# Designing a nanobody against a DUF1905 protein

The target was a DUF1905 domain-containing protein from Agreia bicolorata: MKPVIFDAQLYSLPSTNAWVFVSLPLDASDEIRERTSVPRPGFGSVYVTATIGSTTWTTSIFPESGGGPYVLPVKKTVRSAEGIAVGDTATVTVEIDLSRY

The starting nanobody was: QVQLQESGGGLVQAGGSLRLSCAASGRVSDIEIMGWYRQAPGKERELVATINPLETAKYADSVRGRFTIARDNAKNTVYLQMNSLNPEDTAVYYCNAKIHPGSSIYRESYWGQGTQVTVSS

A model of the two together, with the target as the first chain:
């Protein structure tokens, strides 16, 4: 799968104030969901390599209930390194090795 | 490295309730999935409940509707509210955290020491 490159606003959920997320585009999420449909542990999560600015890290994206976009947690170390916070818009690159699925 | 501390276990009558807690310390910012497992004497450790960063929960069929998992990400703590307990729930309950440890693409599991839950008839 080609890298997914998108702009997204950083947000938190009221119940998960310590977590910060970005949402992937829905069309990319639909493709990822279709191509990773094999049943597996881990809430249907997909391992990814993510990049924001100059920071690249490995993590997971998680599907929302009801078939919405995948969400990517943006951990504090990444936010500190890139100087970004809730409410900011970042350019995000997500890479997936689909051969793992 | 993550350390997990369980509390809240004990002896309870059938039909009763208990609330387990598990506090995480160490590399807590890397924790993605937390959960509870249990092991009864002579049985394998089995999943009870897990919860992801979006607070989506999964339950074993045997506890669905009776148990509720919740997490407090600000305190790095996961809870298990256990209602309508029966003797088949008697087990050692283990807290588990799954993390991404940096350069590895795969999650690693960390376990607590366990807390005994005993349900008398």
């Amino acid at each position: 799968m080609k890298p997914v490159i998108f702009d997204a606003q950083l947000y938190s959920l009221p119940s998960t104030n310590a977590w910060v997320f970005v949402s992937l585009p829905l069309d990319a999420s639909d493709e990822i969901r279709e191509r990773t449909s094999v049943p597996r542990p881990g809430f249907g999560s997909v391992y990814v390599t993510a990049t924001i600015g100059s920071t690249t890290w490995t993590t997971s994206i998680f599907p929302e209930s009801g078939g919405g976009p995948y969400v990517l947690p943006v951990k504090k170390t990444v936010r500190s390194a890139e100087g970004i916070a809730v409410g900011d818009t970042a350019t995000v690159t997500v890479e997936i090795d689909l051969s793992r699925y | 490295q993550v350390q997990l501390q369980e509390s809240g276990g004990g002896l309870v009558q059938a039909g009763g309730s208990l609330r387990l807690s598990c506090a995480a310390s160490g590399r807590v910012s890397d924790i993605e999935i937390m959960g509870w497992y249990r092991q009864a004497p002579g049985k394998e450790r089995e999943l009870v409940a897990t919860i992801n960063p979006l607070e989506t929960a999964k339950y074993a069929d045997s506890v669905r509707g009776r148990f509720t998992i919740a997490r407090d990400n600000a305190k790095n703590t996961v809870y298990l509210q256990m209602n309508s307990l029966n003797p088949e729930d008697t087990a050692v309950y283990y807290c588990n955290a799954k993390i991404h440890p940096g350069s590895s693409i795969y999650r690693e599991s960390y376990w607590g020491q366990g807390t005994q839950v005993t349900v008398s008839s």

The binder's CDR1 and CDR2 lay against the target's aromatic W19, F21, F43 and F62, with CDR2 also reaching helical S15 and T16, and CDR1 reaching K75. CDR3 met the target's strand residues Y47 and T58 to S60, and helical R100. Residues are numbered sequentially along each chain, without an antibody numbering scheme.

All structures and effects on binding were computed, by a model that predicted and judged each interface, and none was measured. Each trial mutated the best design so far and was compared with it.

## The helical edge and the aromatic patch

Trial 1 made E55->L in CDR2, where the glutamate had packed against the target's S15 and T16 and hydrogen-bonded to S15. The result was a predicted gain, and the mutation was kept. Leucine retained the packing without the hydrogen bond, while the binder's N73 gained a bond to the T16 backbone. Covering this edge without partly burying a charge was probably favorable.

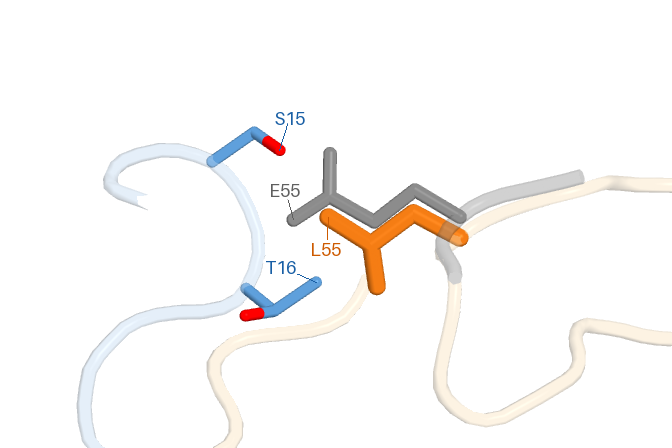
E55->L beside target S15 and T16, with the old side chain gray, the new one orange and target residues blue. Each close-up shows one of several predicted models, with close polar atoms joined by dashes; the text follows the consensus of the predictions, so the two can differ.

Trial 2 combined A57->V, I105->V and Y106->Q. A57 had grazed target F43, I105 had packed on target Y47, V48, T58 and R100, and Y106 had lain against Y47 and R100, hydrogen-bonding to the latter. Predicted binding was about unchanged, and the mutations were dropped. All three new side chains made only glancing contact, but new packing by the binder's L54 and P101 may have compensated.

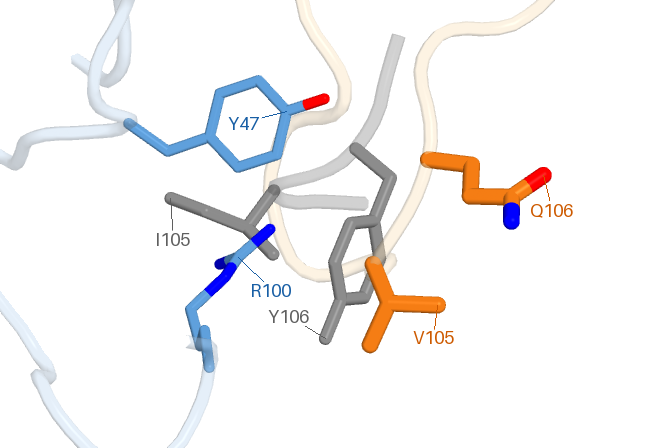
I105->V and Y106->Q near target Y47 and R100, with the old binder overlaid on the new pose.

Trial 3 paired I33->T with the reversion L55->E. I33 had rested on target G42, F43 and F62, and L55 on S15 and T16. The predicted effect was strongly negative, and no reliable binding pose emerged. Since the starting design had accommodated E55, a smaller, polar residue against the phenylalanines was a plausible cause, though I33->T was never tested alone.

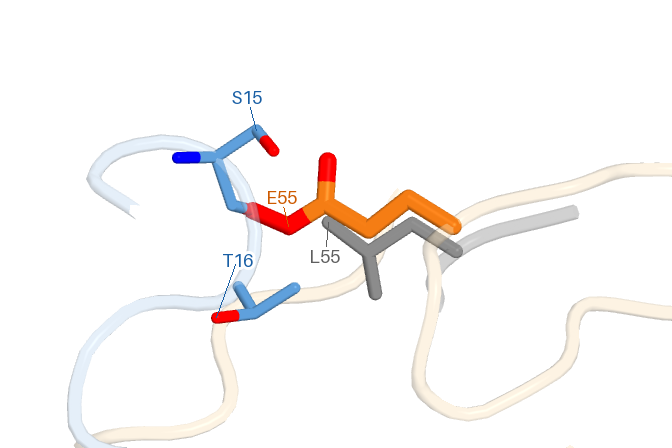
The site of L55->E, with target S15 and T16.

Trial 4 tried I51->L, at a CDR2 residue that only brushed target F43. This variant was expected to be a weaker binder. Leucine was just as peripheral, but the binder's I33 lost its packing on G42 and its K58 gained a bond to the G42 backbone. The altered branching may have shifted neighboring residues.

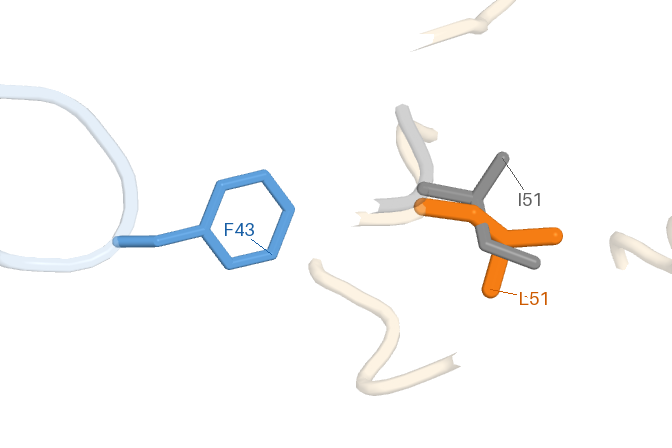
I51->L near target F43.

Trial 5 changed CDR2 with N52->D, P53->F and T56->N. N52 had packed on target F43 and F62, P53 on W19, F21 and F62, and T56 on F43. Together they gave a predicted loss. F53 additionally reached target P73 and N56 bonded to the P63 backbone, but neither D52 nor N56 packed on F43. The binder's D30 also lost its salt bridge to K75, and E32 its bonds to S60. These losses probably outweighed the additions, with no single mutation identifiable as the cause.

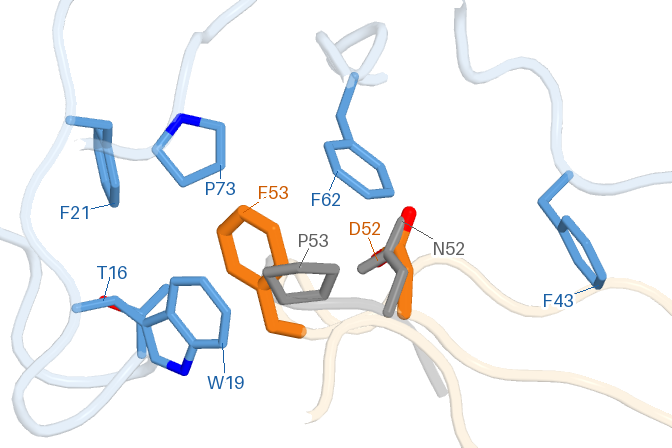
P53->F and N52->D among target T16, W19, F21, F43, F62 and P73.

Trial 6 introduced I31->Y and K58->G. The isoleucine had made slight contact with target W19, and the lysine had lain against F43. A large predicted loss followed, with no dependable pose. Glycine removed a side chain that covered F43 and tyrosine added bulk to CDR1, so either could have been responsible.

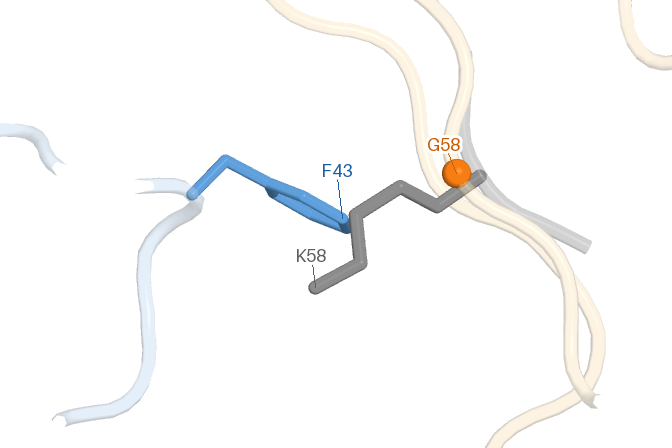
The site of K58->G, with target F43.

Trial 7 tested L55->Y, replacing the leucine on target S15 and T16. The design was expected to be a much weaker binder. Tyrosine packed on both residues and hydrogen-bonded to their backbone, yet the binder's I33 lost G42 and F62, and E32 lost its bond to T59. Fitting the larger ring may have displaced the binder from more valuable contacts.

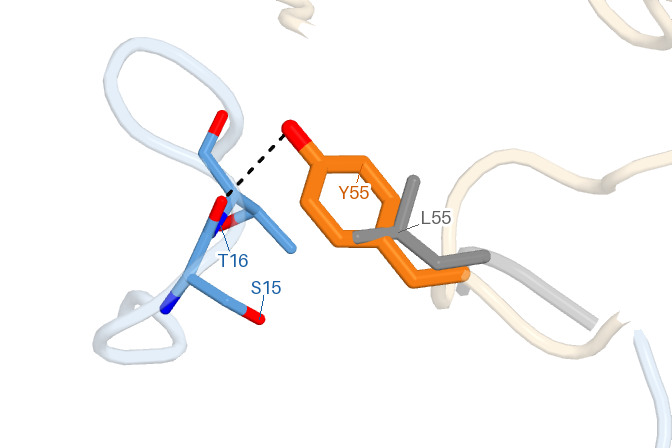
L55->Y against target S15 and T16.

Trial 8 made N52->H, where asparagine had packed against target F43 and F62. The predicted effect was sharply negative, and the complex could not be modelled with confidence. The space beside these rings was probably too tight for an imidazole.

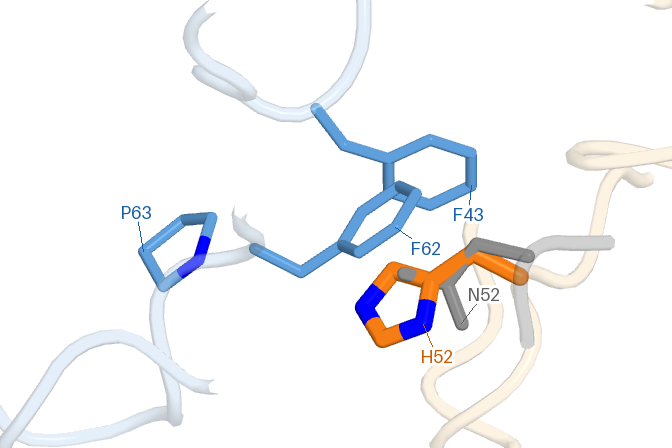
The site of N52->H, with target F43, F62 and P63.

Trial 9 examined P53->Y, at the proline lying on target W19, F21 and F62. Predicted binding stayed about level, so proline remained. Tyrosine kept those contacts, reached target P73 and bonded to the S60 backbone, while the binder's E32 and H100 lost bonds to T59 and S60, respectively. There seemed to be room for a ring, at the price of other contacts.

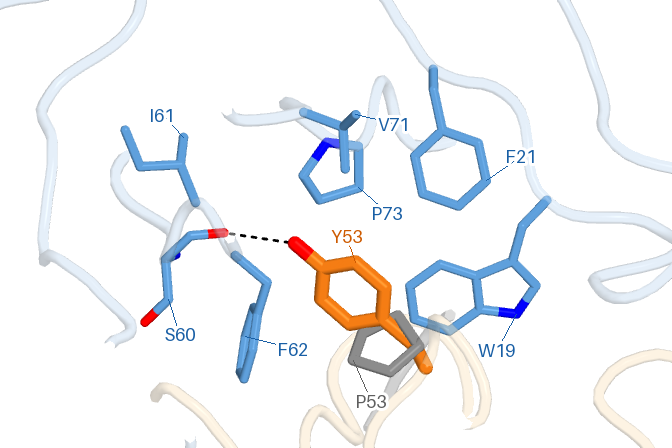
P53->Y with target W19, F21, S60, I61, F62, V71 and P73.

## The basic patches and the central strand

Trial 10 combined S29->D in CDR1 with Y106->E in CDR3. The serine had barely reached target K75 and T77; the tyrosine had packed on Y47 and R100 and hydrogen-bonded to R100. The pair produced a predicted gain and was carried forward. D29 packed on K75 and K76, and hydrogen-bonded to the K76 and T77 backbone and the T77 side chain. E106 stayed on Y47 and formed a salt bridge with R100. Both carboxylates plausibly suited their positively charged surroundings, although their contributions were not separated.

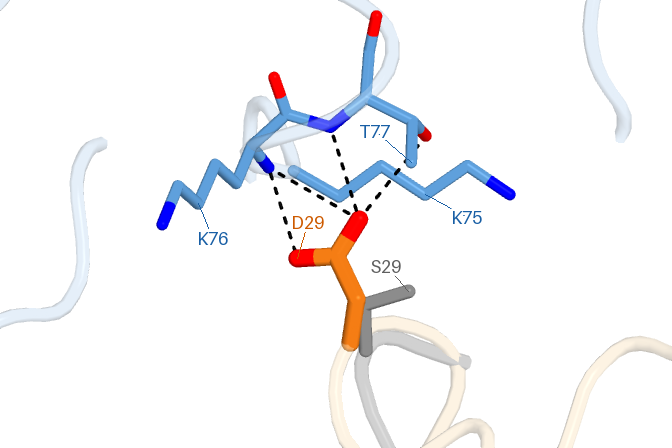
S29->D beside target K75, K76 and T77.

Trial 11 made E32->F and A57->M. E32 had hydrogen-bonded to target T59 and S60 and packed on F62, whereas A57 had only skimmed F43. The predicted loss was large. Phenylalanine packed on T59 and F62 but could not supply the hydrogen bonds, methionine remained marginal, and the binder's D29 lost its backbone bonds to K76 and T77. Removing a polar partner from the strand was the likelier explanation, though it was not isolated.

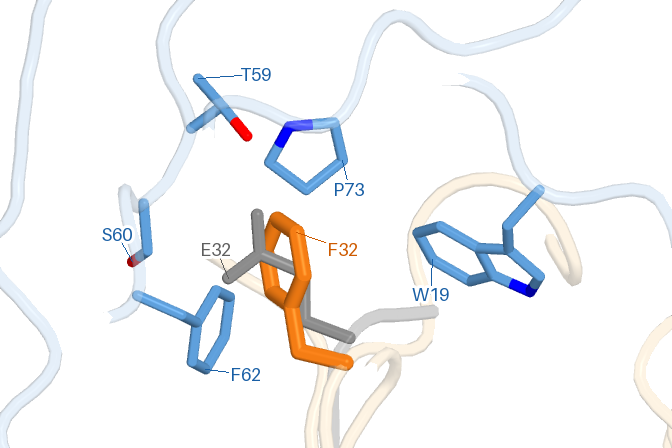
E32->F with target W19, T59, S60, F62 and P73.

Trial 12 brought together T56->R, A57->T and S104->R. T56 had packed on target F43, with A57 at the fringe of F43 and S104 at the fringe of target T58. This design was expected to be a stronger binder and became the best design so far. The new residues had essentially the same contacts as the old, which left the gain unexplained.

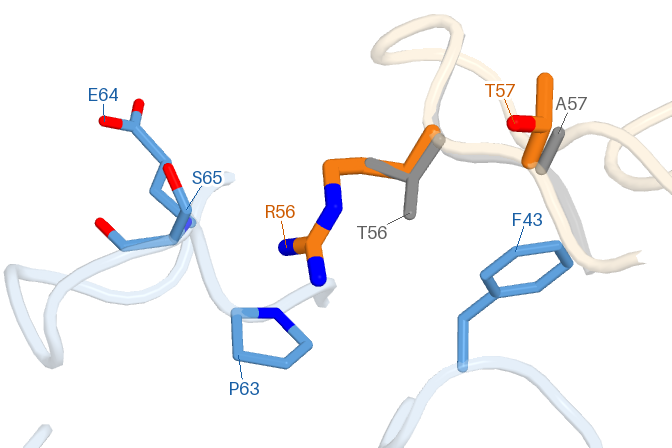
T56->R and A57->T near target F43, P63, E64 and S65.

## CDR3 and the rim of the site

Trial 13 tested I99->Q, at a CDR3 position with no persistent target contact. The predicted effect was strongly negative. Glutamine did not engage the target either, but contacts shifted elsewhere: the binder's H100 and P101 gained some, while D29 lost its packing on K75 and its backbone bonds to K76 and T77. Isoleucine may have supported the loop arrangement from within the binder.

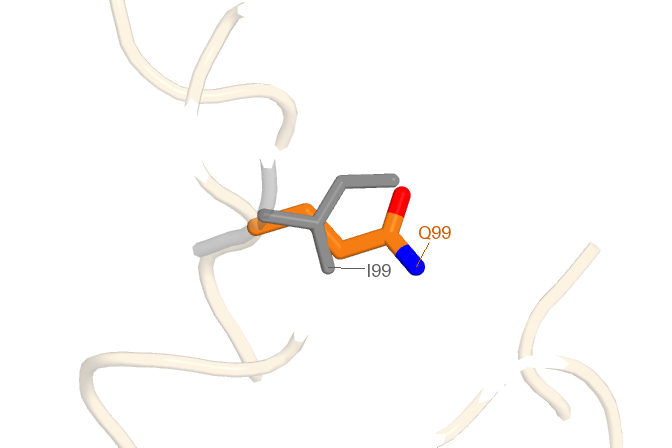
I99->Q, with no target residue close enough to draw.

Trial 14 made L54->R, where leucine had packed on target F21, E64 and V71. A much weaker binder was predicted. Arginine still touched F21 and V71 and formed a salt bridge with E64, but the binder's I33 lost F62, H100 lost a bond to S60, and I105 lost Y47. A long, charged side chain apparently fitted this largely nonpolar spot poorly, even with an acidic partner available.

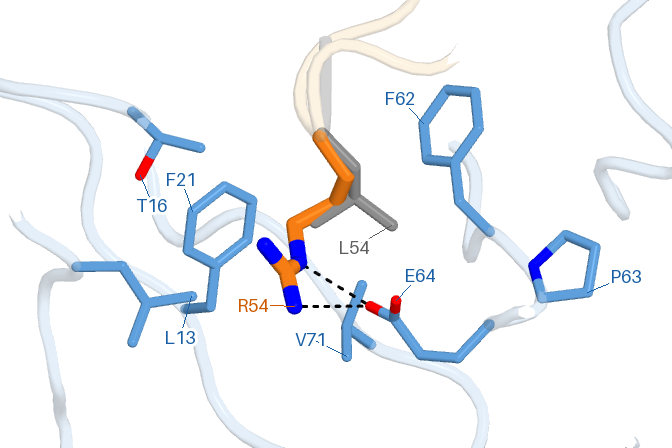
L54->R among target L13, T16, F21, F62, P63, E64 and V71.

Trial 15 paired I99->Q with I105->L. I99 had no lasting target contact, while I105 had rested on target Y47, V48, T58 and R100. The outcome was a predicted loss. L105 only grazed Y47 and R100, and the binder's D29, E32 and I33 each lost contact with a partner. I99->Q could have accounted for this, given its larger predicted loss alone.

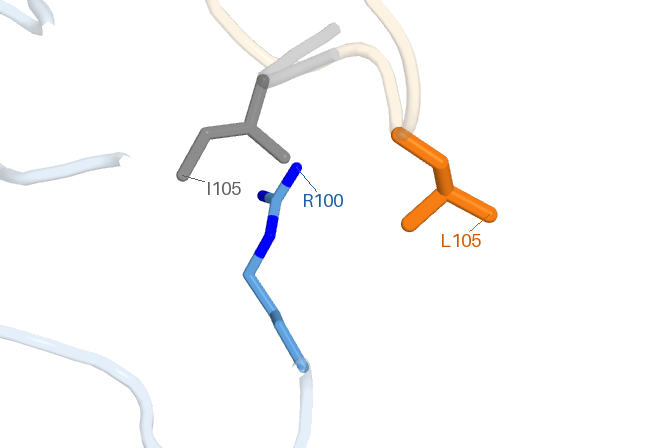
I105->L near target R100, with the old binder overlaid on the new pose.

Trial 16 tried E108->V, another CDR3 position without consistent target contact. The predicted effect was neutral, and glutamate was retained. Valine also stayed clear of the target, suggesting that charge here mattered little to the interface.

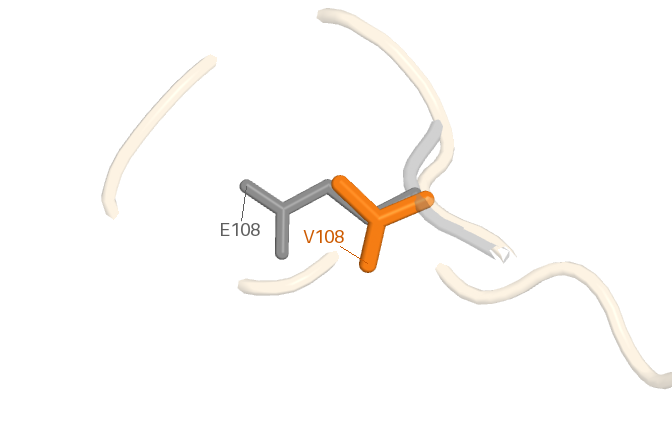
E108->V, with no target residue near enough to show.

Trial 17 combined P101->V with I105->L. The proline had no stable target contact, and the isoleucine had packed on target Y47, V48, T58 and R100. Predicted binding hardly moved, and neither mutation was adopted. V101 stayed off the target, while L105 preserved the isoleucine's packing. Leucine thus seemed acceptable here, supporting I99->Q as the source of the loss in trial 15.

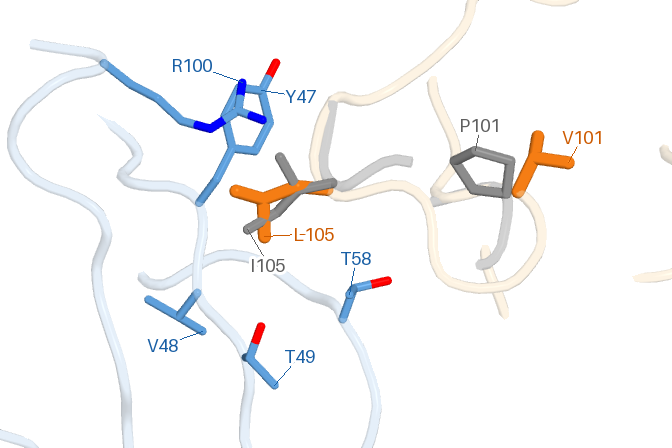
I105->L and P101->V with target Y47, V48, T49, T58 and R100.

Trial 18 made L55->I, at the leucine covering target S15 and T16. The predicted effect was negative. Isoleucine packed only on T16, and the binder's E32 and P53 lost their packing on F62 and F21, respectively. Branching closer to the backbone probably fitted this edge less well, so hydrophobicity alone was not enough.

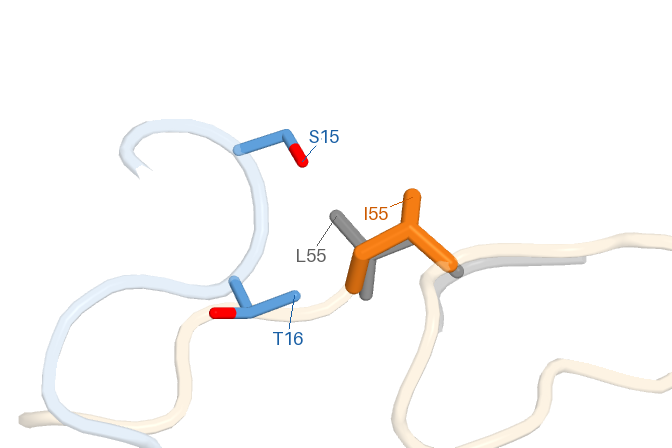
L55->I beside target S15 and T16.

Trial 19 applied D29->S, R56->N and E106->Y. D29 had engaged target K75 to T77, R56 had packed on F43, and E106 had packed on Y47 and paired with R100. The combination gave a large predicted loss. N56 still packed on F43, but S29 and Y106 barely met their former partners. This agreed with trial 10 on the likely value of the acidic pair, although R56->N may also have contributed.

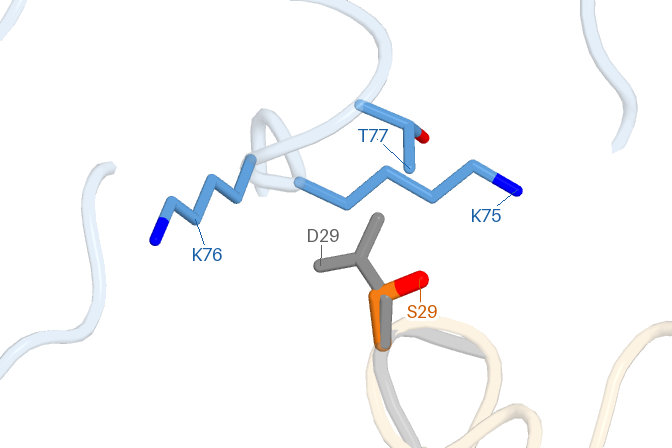
D29->S beside target K75, K76 and T77.

## The resulting design and the target's preferences

The best design overall came from trial 12 and carried S29->D, E55->L, T56->R, A57->T, S104->R and Y106->E. Its interface was modelled with confidence, and it was expected to be a much stronger binder than the start.

Its sequence was: QVQLQESGGGLVQAGGSLRLSCAASGRVDDIEIMGWYRQAPGKERELVATINPLLRTKYADSVRGRFTIARDNAKNTVYLQMNSLNPEDTAVYYCNAKIHPGSRIERESYWGQGTQVTVSS

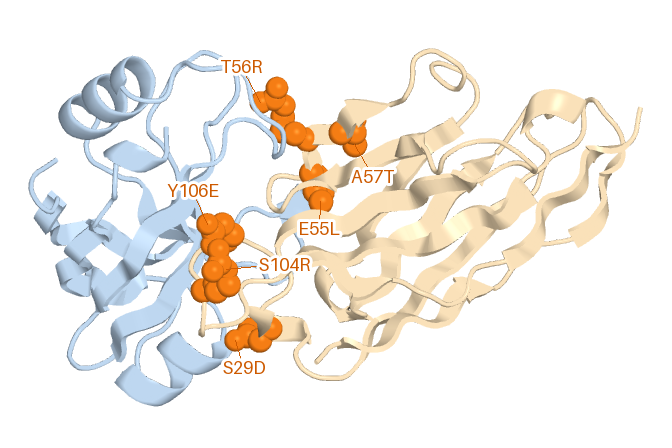
The final complex, with the target pale blue, the binder pale orange and side chains differing from the start as orange spheres.

The predictions favored close packing on the target's aromatic patch, supplied by the binder's I33, compact N52, P53 and nonpolar L54, with R56 and K58 along F43. At binder position 55, leucine suited target S15 and T16 better than glutamate, isoleucine or tyrosine.

Around that core, they favored acidic binder residues: D29 and D30 at target K75 to T77, E106 at target R100, and E32 hydrogen-bonding to T59 and S60. Support for D29, E106 and E32 came from combined mutations. The binder's H100 and R107 also bonded to S60 and packed on Y47, but were never varied. Position 105 accepted isoleucine or leucine, and positions 53, 101 and 108 tolerated the changes described without a predicted benefit.

The predictions argued against histidine at binder position 52, arginine at 54 and tyrosine at 55, and against replacing I51 with leucine or I99 with glutamine, despite their scant target contact. A new hydrogen bond or salt bridge was not favored when it came at the cost of the existing fit.